Student: The surface in question combines helices, strands and loops on a MAGE domain-containing protein from Neognathae, and the binder covering it is a nanobody.

The target sequence is MGLLLVILSFIFMKGNSVKDSAVWEFLHRLRVYPGKQHSVFGDVRKLVTEEFVRQKYLEITPIPLTDPPEFKYQWGPRAQKETSKMDVLKFVAKDPTFWASQYAEAQGRC

The starting nanobody is EVQLVESGGGLVQAGGSLRLSCVASGITLSTFRNAWYRQPPGNERDWVATIFYDETYYADSVKGRFTVSRDNAKNTLYLQMNSLEPEDTATYYCWDYNYDIWGQGTLVTVSS

In silico complex, binder last:
């Protein structure tokens, strides 16, 4: 469940909703998959988009008026019940330099 | 080896129908998101249709004429194309979001 908490924390830190492209750019920068080998990349994507969504930890919904359709990620109902914002803040606080340096969040603060 | 292989293309008269198939091997097709694109001769690749879980989305130019579907038991994505027009002439490609892979394409030619 380490990957799930990383994703939930990212969504929280970005304002509770984040574009699909931003999630995958972030995970790539974290080296969740250390290259773009099709099988490894696809297996990680499948876990996130299918298993975490099936378990209701994540919710992926279309962004209106996009062509082709684009999608956004939010906490699912199970995450909202089982994961406190304090747990996220404690997780982020364990390595604040890591979170700031790894996903370039400072660039988006302006 | 991870592959998507399209089939079902060919020459068809305007007003006709074709059903394209895209079979995945080396992976199981996503239950999340798959799409069809097409590349007309000498042009850029255009989006045609997307299947997102149980929901389907279509480009305006094909809406009402084309239907995308997925049969996960057969590991196959389909595009049913009805009321074909000469403007539908293109190489059709299937795409899997999770693995970000494309098929080799199948040529559809619609004659008047």
């Amino acid at each position: 469940m380490g990957l799930l908490l990383v994703i939930l924390s990212f969504i929280f830190m970005k304002g509770n909703s984040v574009k699909d492209s931003a999630v995958w750019e972030f995970l790539h920068r974290l080296r969740v998959y250390p290259g773009k080998q099709h099988s490894v990349f696809g297996d990680v994507r499948k876990l996130v988009t299918e298993e975490f969504v099936r378990q209701k930890y994540l919710e992926i919904t279309p962004i209106p008026l996009t062509d082709p359709p684009e999608f956004k990620y939010q906490w699912g109902p199970r995450a909202q019940k089982e994961t406190s914002k304090m747990d996220v803040l404690k997780f982020v606080a364990k390595d604040p330099t890591f979170w700031a340096s790894q996903y370039a969040e400072a660039q988006g603060r302006c | 080896e991870v592959q998507l292989v399209e089939s079902g293309g060919g020459l068809v008269q305007a007003g006709g129908s074709l059903r394209l198939s895209c079979v995945a091997s080396g992976i199981t097709l996503s239950t999340f998101r798959n799409a069809w694109y097409r590349q007309p001769p000498g042009n850029e690749r255009d989006w045609v249709a997307t299947i997102f879980y149980d929901e389907t989305y279509y480009a305006d130019s094909v809406k009402g004429r084309f239907t995308v579907s997925r049969d996960n038991a057969k590991n196959t994505l389909y595009l049913q194309m009805n009321s074909l027009e000469p403007e539908d002439t293109a190489t059709y490609y299937c795409w899997d979001y999770n693995y970000d892979i494309w098929g080799q394409g199948t040529l559809v030619t619609v004659s008047s």

Tutor: All structures and outcomes here are computed, not measured. Numbering is sequential along each chain, with no antibody scheme, and each round is compared with the best design so far, the baseline.

Student: Does Y97S+Y99F favour binding or disfavour it?

Tutor: It strongly disfavours predicted binding. In the binder's CDR3, Y97 hydrogen-bonds to target D20, W24 and R45, and Y99 to target H38 and D43. Serine loses the ring and its reach, and phenylalanine the hydroxyl. No reliable pose emerges to show which matters.

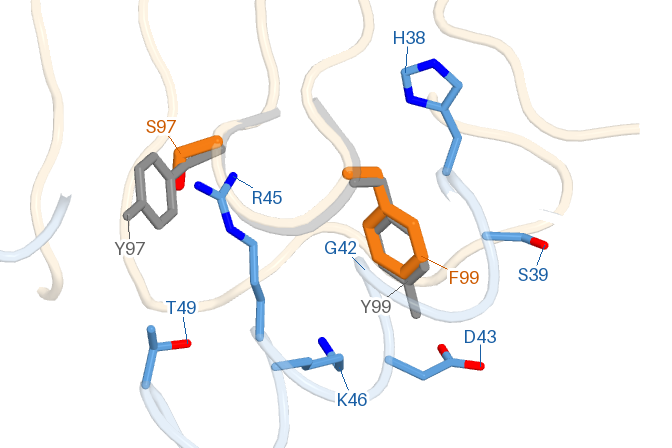
Y97S+Y99F near target G42, D43 and R45, with old side chains gray, new ones orange and target residues blue. Here and below, any dashes link polar atoms that lie close in one sampled model; the text follows the consensus of the predictions, so the two can differ.

Student: Does R33F+Y97W leave binding intact?

Tutor: No, modelled binding is severely impaired. R33, in CDR1, rests against target F71. Phenylalanine removes its charge, while tryptophan at 97 replaces a hydroxyl-bearing ring with a larger one. Either might fit poorly, but the new contacts are uncertain.

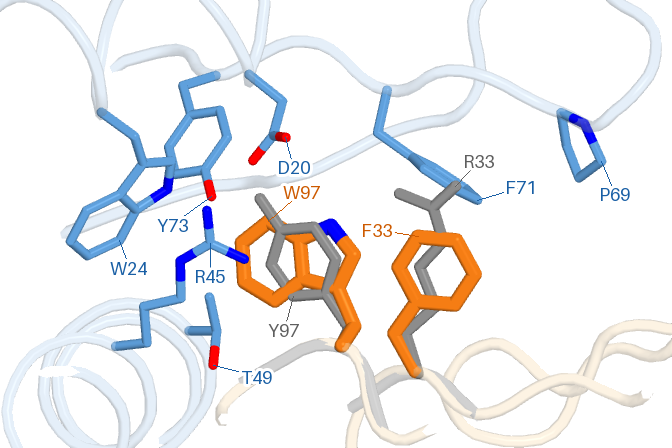
R33F+Y97W laid onto the earlier pose, near target D20, W24 and F71.

Student: Is binding enhanced by F32W+N98E?

Tutor: No, it is predicted to diminish. In CDR1, W32 keeps F32's packing against target T49, E50 and I60. However, CDR3's N98 hydrogen-bonds to T49 and E50, whereas glutamate loses those bonds and brings a probably repulsive negative charge near E50. Backbone bonds from CDR1 to E50 also disappear.

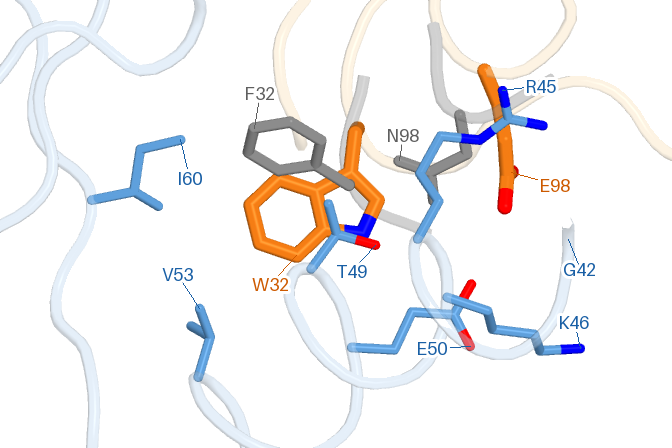
F32W+N98E beside target T49, E50 and I60.

Student: Is T28N+N98Q an improvement or a regression?

Tutor: A large predicted regression, with no dependable pose. CDR1's T28 only grazes target K46, while N98 nestles against target R45 and K46. Glutamine's extra carbon may misplace the amide, though the two changes cannot be separated.

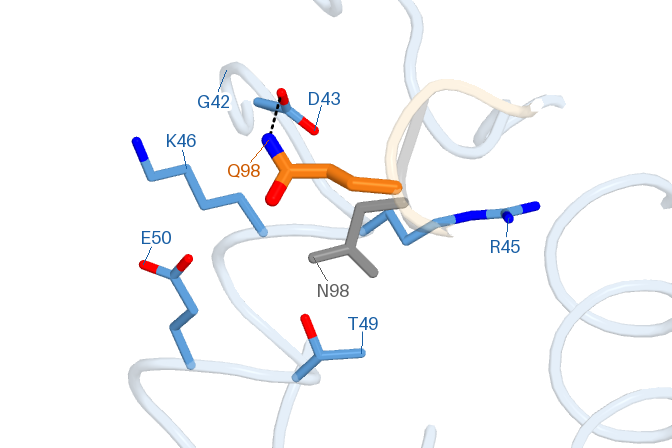
N98Q among target R45, K46, T49 and E50.

Student: Suppose Y53R+Y57R goes in. What happens to binding?

Tutor: Predicted binding increases, and this CDR2 pair joins the baseline. Binder position 53 loses its hydrogen bond to target T49's backbone and now only brushes the surface; 57 still leans on target P69. Binder F32, F52 and Y97 gain packing with target F71, P62 and T49, respectively, but other contacts vanish, leaving no clear explanation.

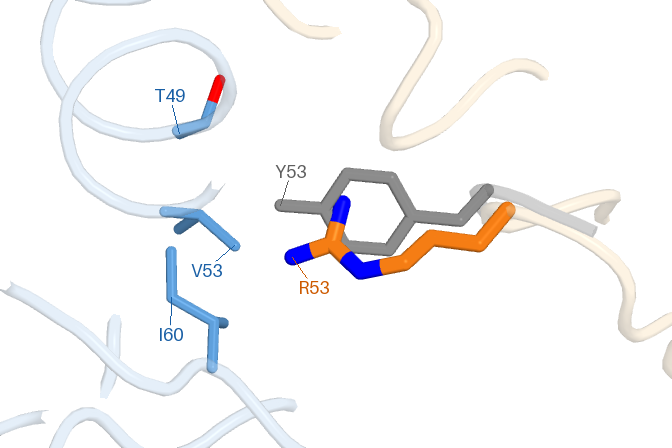
Y53R near target T49, V53 and I60.

Student: Does R33V+N98T favour binding or disfavour it?

Tutor: It disfavours it in the prediction. In this baseline, binder R33 forms a salt bridge with target D20 and bonds to P69's backbone; valine retains only the F71 packing. Threonine at 98 loses the hydrogen bonds to target T49 and E50, so both changes remove plausibly useful polar contacts.

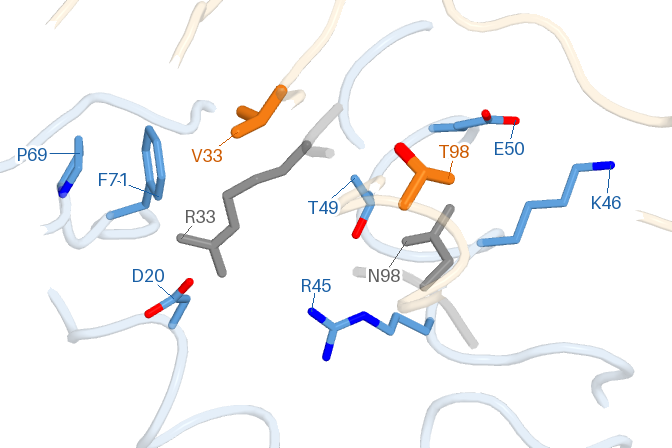
R33V+N98T with target D20, T49, E50 and F71.

Student: Does F52I+N98T leave binding intact?

Tutor: No, predicted binding falls sharply, and the nanobody cannot be placed reliably. CDR2's F52 lies against target P62, P69 and F71. Prolines pack well against aromatic faces, which isoleucine lacks, although N98T may also contribute.

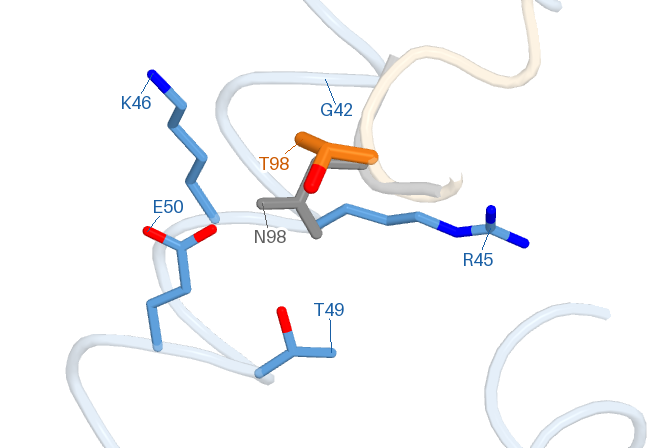
N98T beside target R45, K46, T49 and E50.

Student: Is binding enhanced by T31G+F52I?

Tutor: No, it is greatly diminished in the model. CDR1's T31 bonds to target E50 through both backbone and side chain. Glycine removes that side chain and may loosen the loop, while 52 again loses its ring. Without a trustworthy pose, this remains inference.

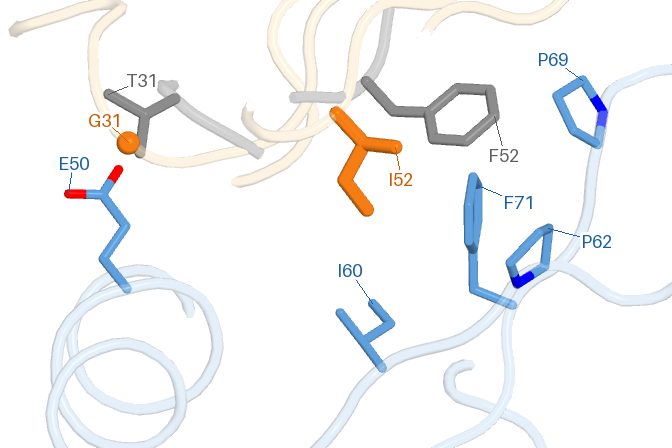
T31G+F52I with target E50, P62, P69 and F71.

Student: Is T31G+R33V an improvement or a regression?

Tutor: A computed regression. Binder G31 makes no steady contact, and neighbouring S30 also loses its bond to target E50. Binder V33 still touches target F71 but cannot pair with D20. Releasing both acidic residues probably explains the cost.

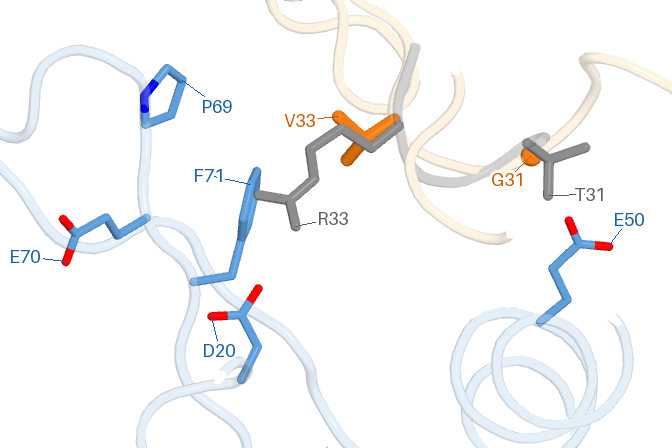
T31G+R33V near target D20, E50 and F71.

Student: What happens to binding with T31S+D100T?

Tutor: It is expected to decrease. Serine keeps both bonds to target E50, and CDR3's position 100 only skims the target before and after, so the contacts do not explain this. Losing a negative charge near target K36 and R45 is one possibility.

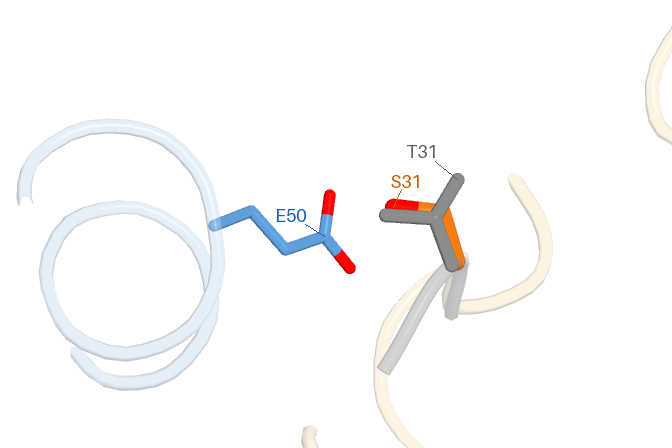
T31S beside target E50.

Student: Does T31I+F52Q favour binding or disfavour it?

Tutor: It heavily disfavours modelled binding, leaving no credible pose. Isoleucine has no hydroxyl to offer target E50, and polar, flexible glutamine seems a poor substitute for a ring against target P62, P69 and F71.

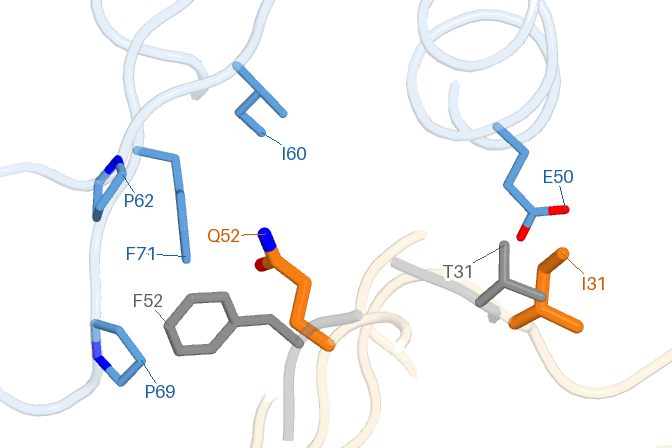
T31I+F52Q with target E50, P62, P69 and F71.

Student: Does F32L+Y97F leave binding intact?

Tutor: No, predicted binding is badly impaired. Binder L32 touches target T49 and I60 but no longer reaches F71. Binder F97 still packs, yet loses the side-chain hydrogen bonds to target D20, W24 and R45. That suggests the hydroxyl matters, though the smaller residue at 32 may share responsibility.

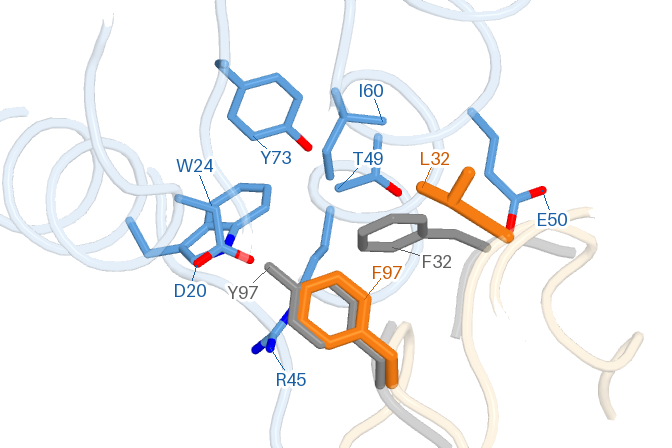
F32L+Y97F among target D20, W24, R45 and I60.

Student: Is binding enhanced by R53K+Y99L?

Tutor: No, computed binding is diminished. Lysine gains a bond to target I60's backbone. Leucine stays against target G42 and bonds through its backbone to Q37, but loses the D43 bond. Binder R33 and N98 also shed contacts, so the cost may be partly indirect.

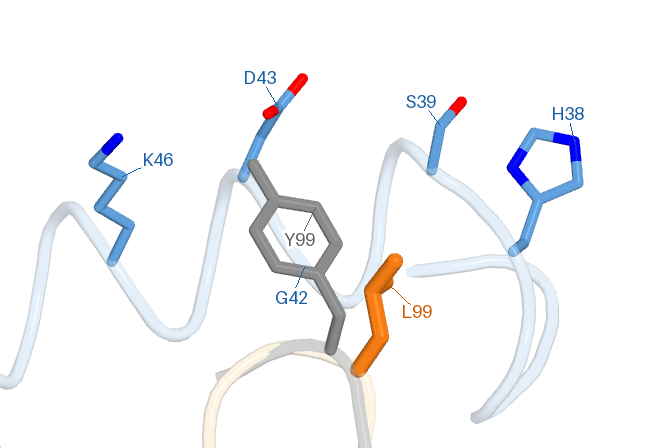
Y99L near target S39, G42 and D43.

Student: Is F52I+D100S an improvement or a regression?

Tutor: A large regression in the prediction, with the pose unresolved. Binder D100 has only glancing contacts, whereas F52 sits against target P62, P69 and F71. F52I fares similarly with three different companions, which implicates the missing ring without isolating it.

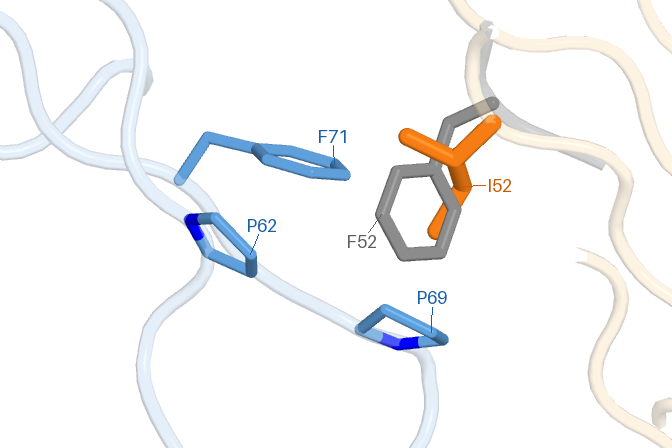
F52I beside target P62, P69 and F71.

Student: If Y97L+Y99V is introduced, what happens to binding?

Tutor: Predicted binding drops steeply, and no convincing placement remains. These shorter, nonpolar side chains cannot reproduce the tyrosines' hydrogen bonds to target D20, W24, R45 and D43, and probably fill the space less well.

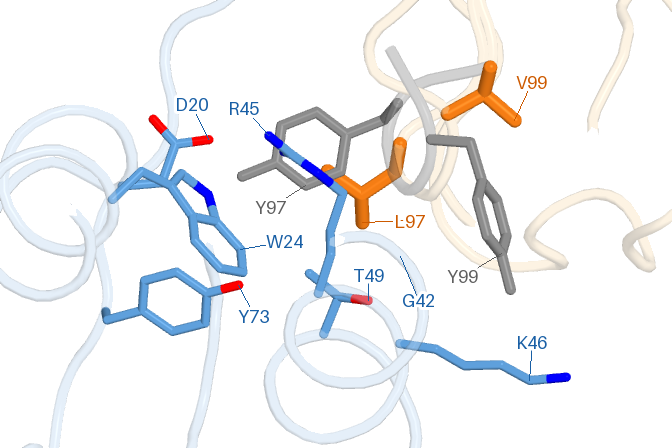
Y97L+Y99V with target D20, W24, G42 and R45.

Student: Does T31Y+Y99F favour binding or disfavour it?

Tutor: It favours predicted binding, and both changes enter the baseline. Binder Y31 keeps the backbone bond to target E50 and replaces the side-chain bond with packing. Binder F99 gives up target D43 but covers S39 as well as G42. Elsewhere, binder R53 and Y97 gain bonds to target I60 and Y73, respectively, while binder S30, R33 and N98 lose bonds. Better packing may outweigh the losses, though neither change earns sole credit. In hindsight, Y97S looks the likelier culprit in the first round.

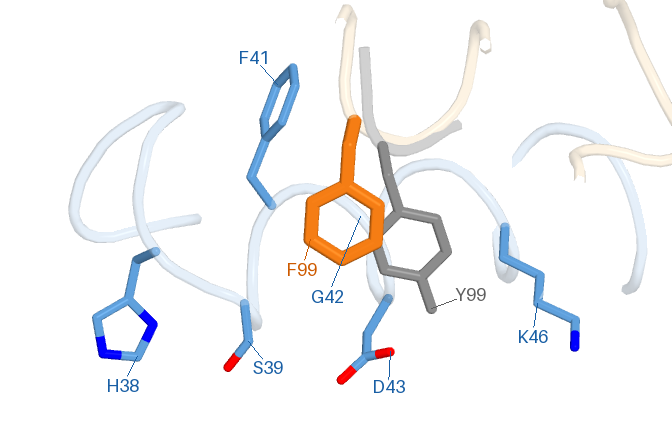
Y99F beside target S39, G42 and D43.

Student: Does F32L+N98Q leave binding intact?

Tutor: No, modelled binding suffers greatly, and the pose shifts. Binder position 32 trades target T49 and F71 for V53, keeping I60, while 98 moves from target R45 and K46 to E50. Binder Y31 loses its backbone bond and F99 its packing, suggesting that the original pair helps seat both loops.

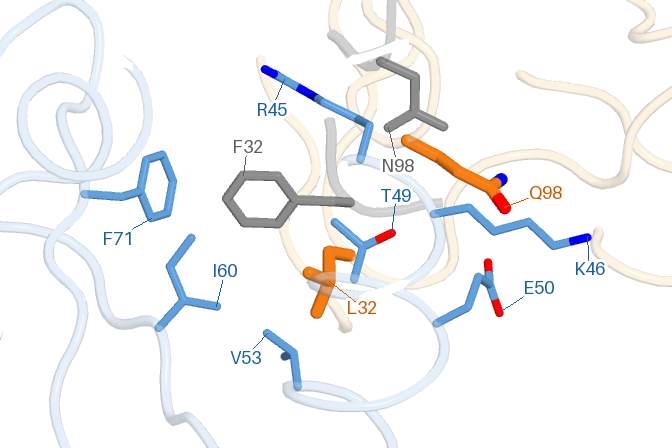
F32L+N98Q among target R45, K46, E50, I60 and F71.

Student: Which design is best overall?

Tutor: The one carrying T31Y+Y53R+Y57R+Y99F. Its predicted binding is far better than the starting design's, with moderate confidence in the interface.

Its sequence is EVQLVESGGGLVQAGGSLRLSCVASGITLSYFRNAWYRQPPGNERDWVATIFRDETRYADSVKGRFTVSRDNAKNTLYLQMNSLEPEDTATYYCWDYNFDIWGQGTLVTVSS

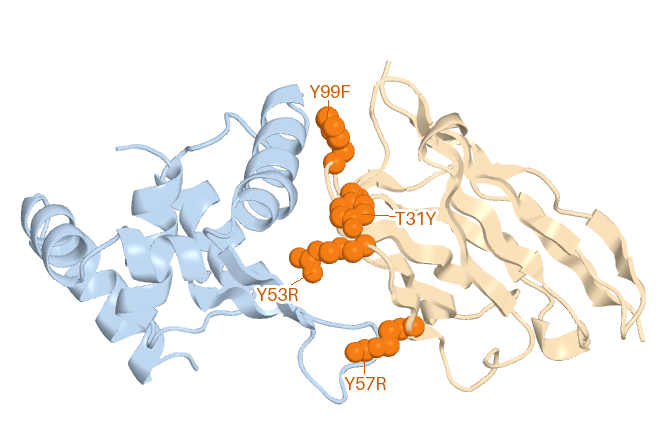
The final complex, with the target pale blue, the binder pale orange and the side chains of T31Y+Y53R+Y57R+Y99F as orange spheres.

Student: So what does this target want from a binder?

Tutor: The predictions favour aromatic packing supported by well-placed polar groups. On the binder, that means tyrosine at 97, bonding to target D20, W24, R45 and Y73; phenylalanine at 32 against target T49, I60 and F71; and phenylalanine at 52 against target P62 and F71. They also favour arginine at 33 to pair with target D20, compact asparagine at 98 beside target R45 and K46, and perhaps aspartate at 100, which ends up bridging to target K36. Binder W47 and T50 cover the target loop around P69, but remain untested.

Rings at binder 31 and 99 are favoured together, as are arginines at 53 and 57. Because every change comes paired, individual preferences are inferences. Still, the predictions argue against removing the rings at 32 or 52, replacing Y97, stripping the charge from 33, putting glycine at 31, or giving 98 a longer or acidic side chain near target E50.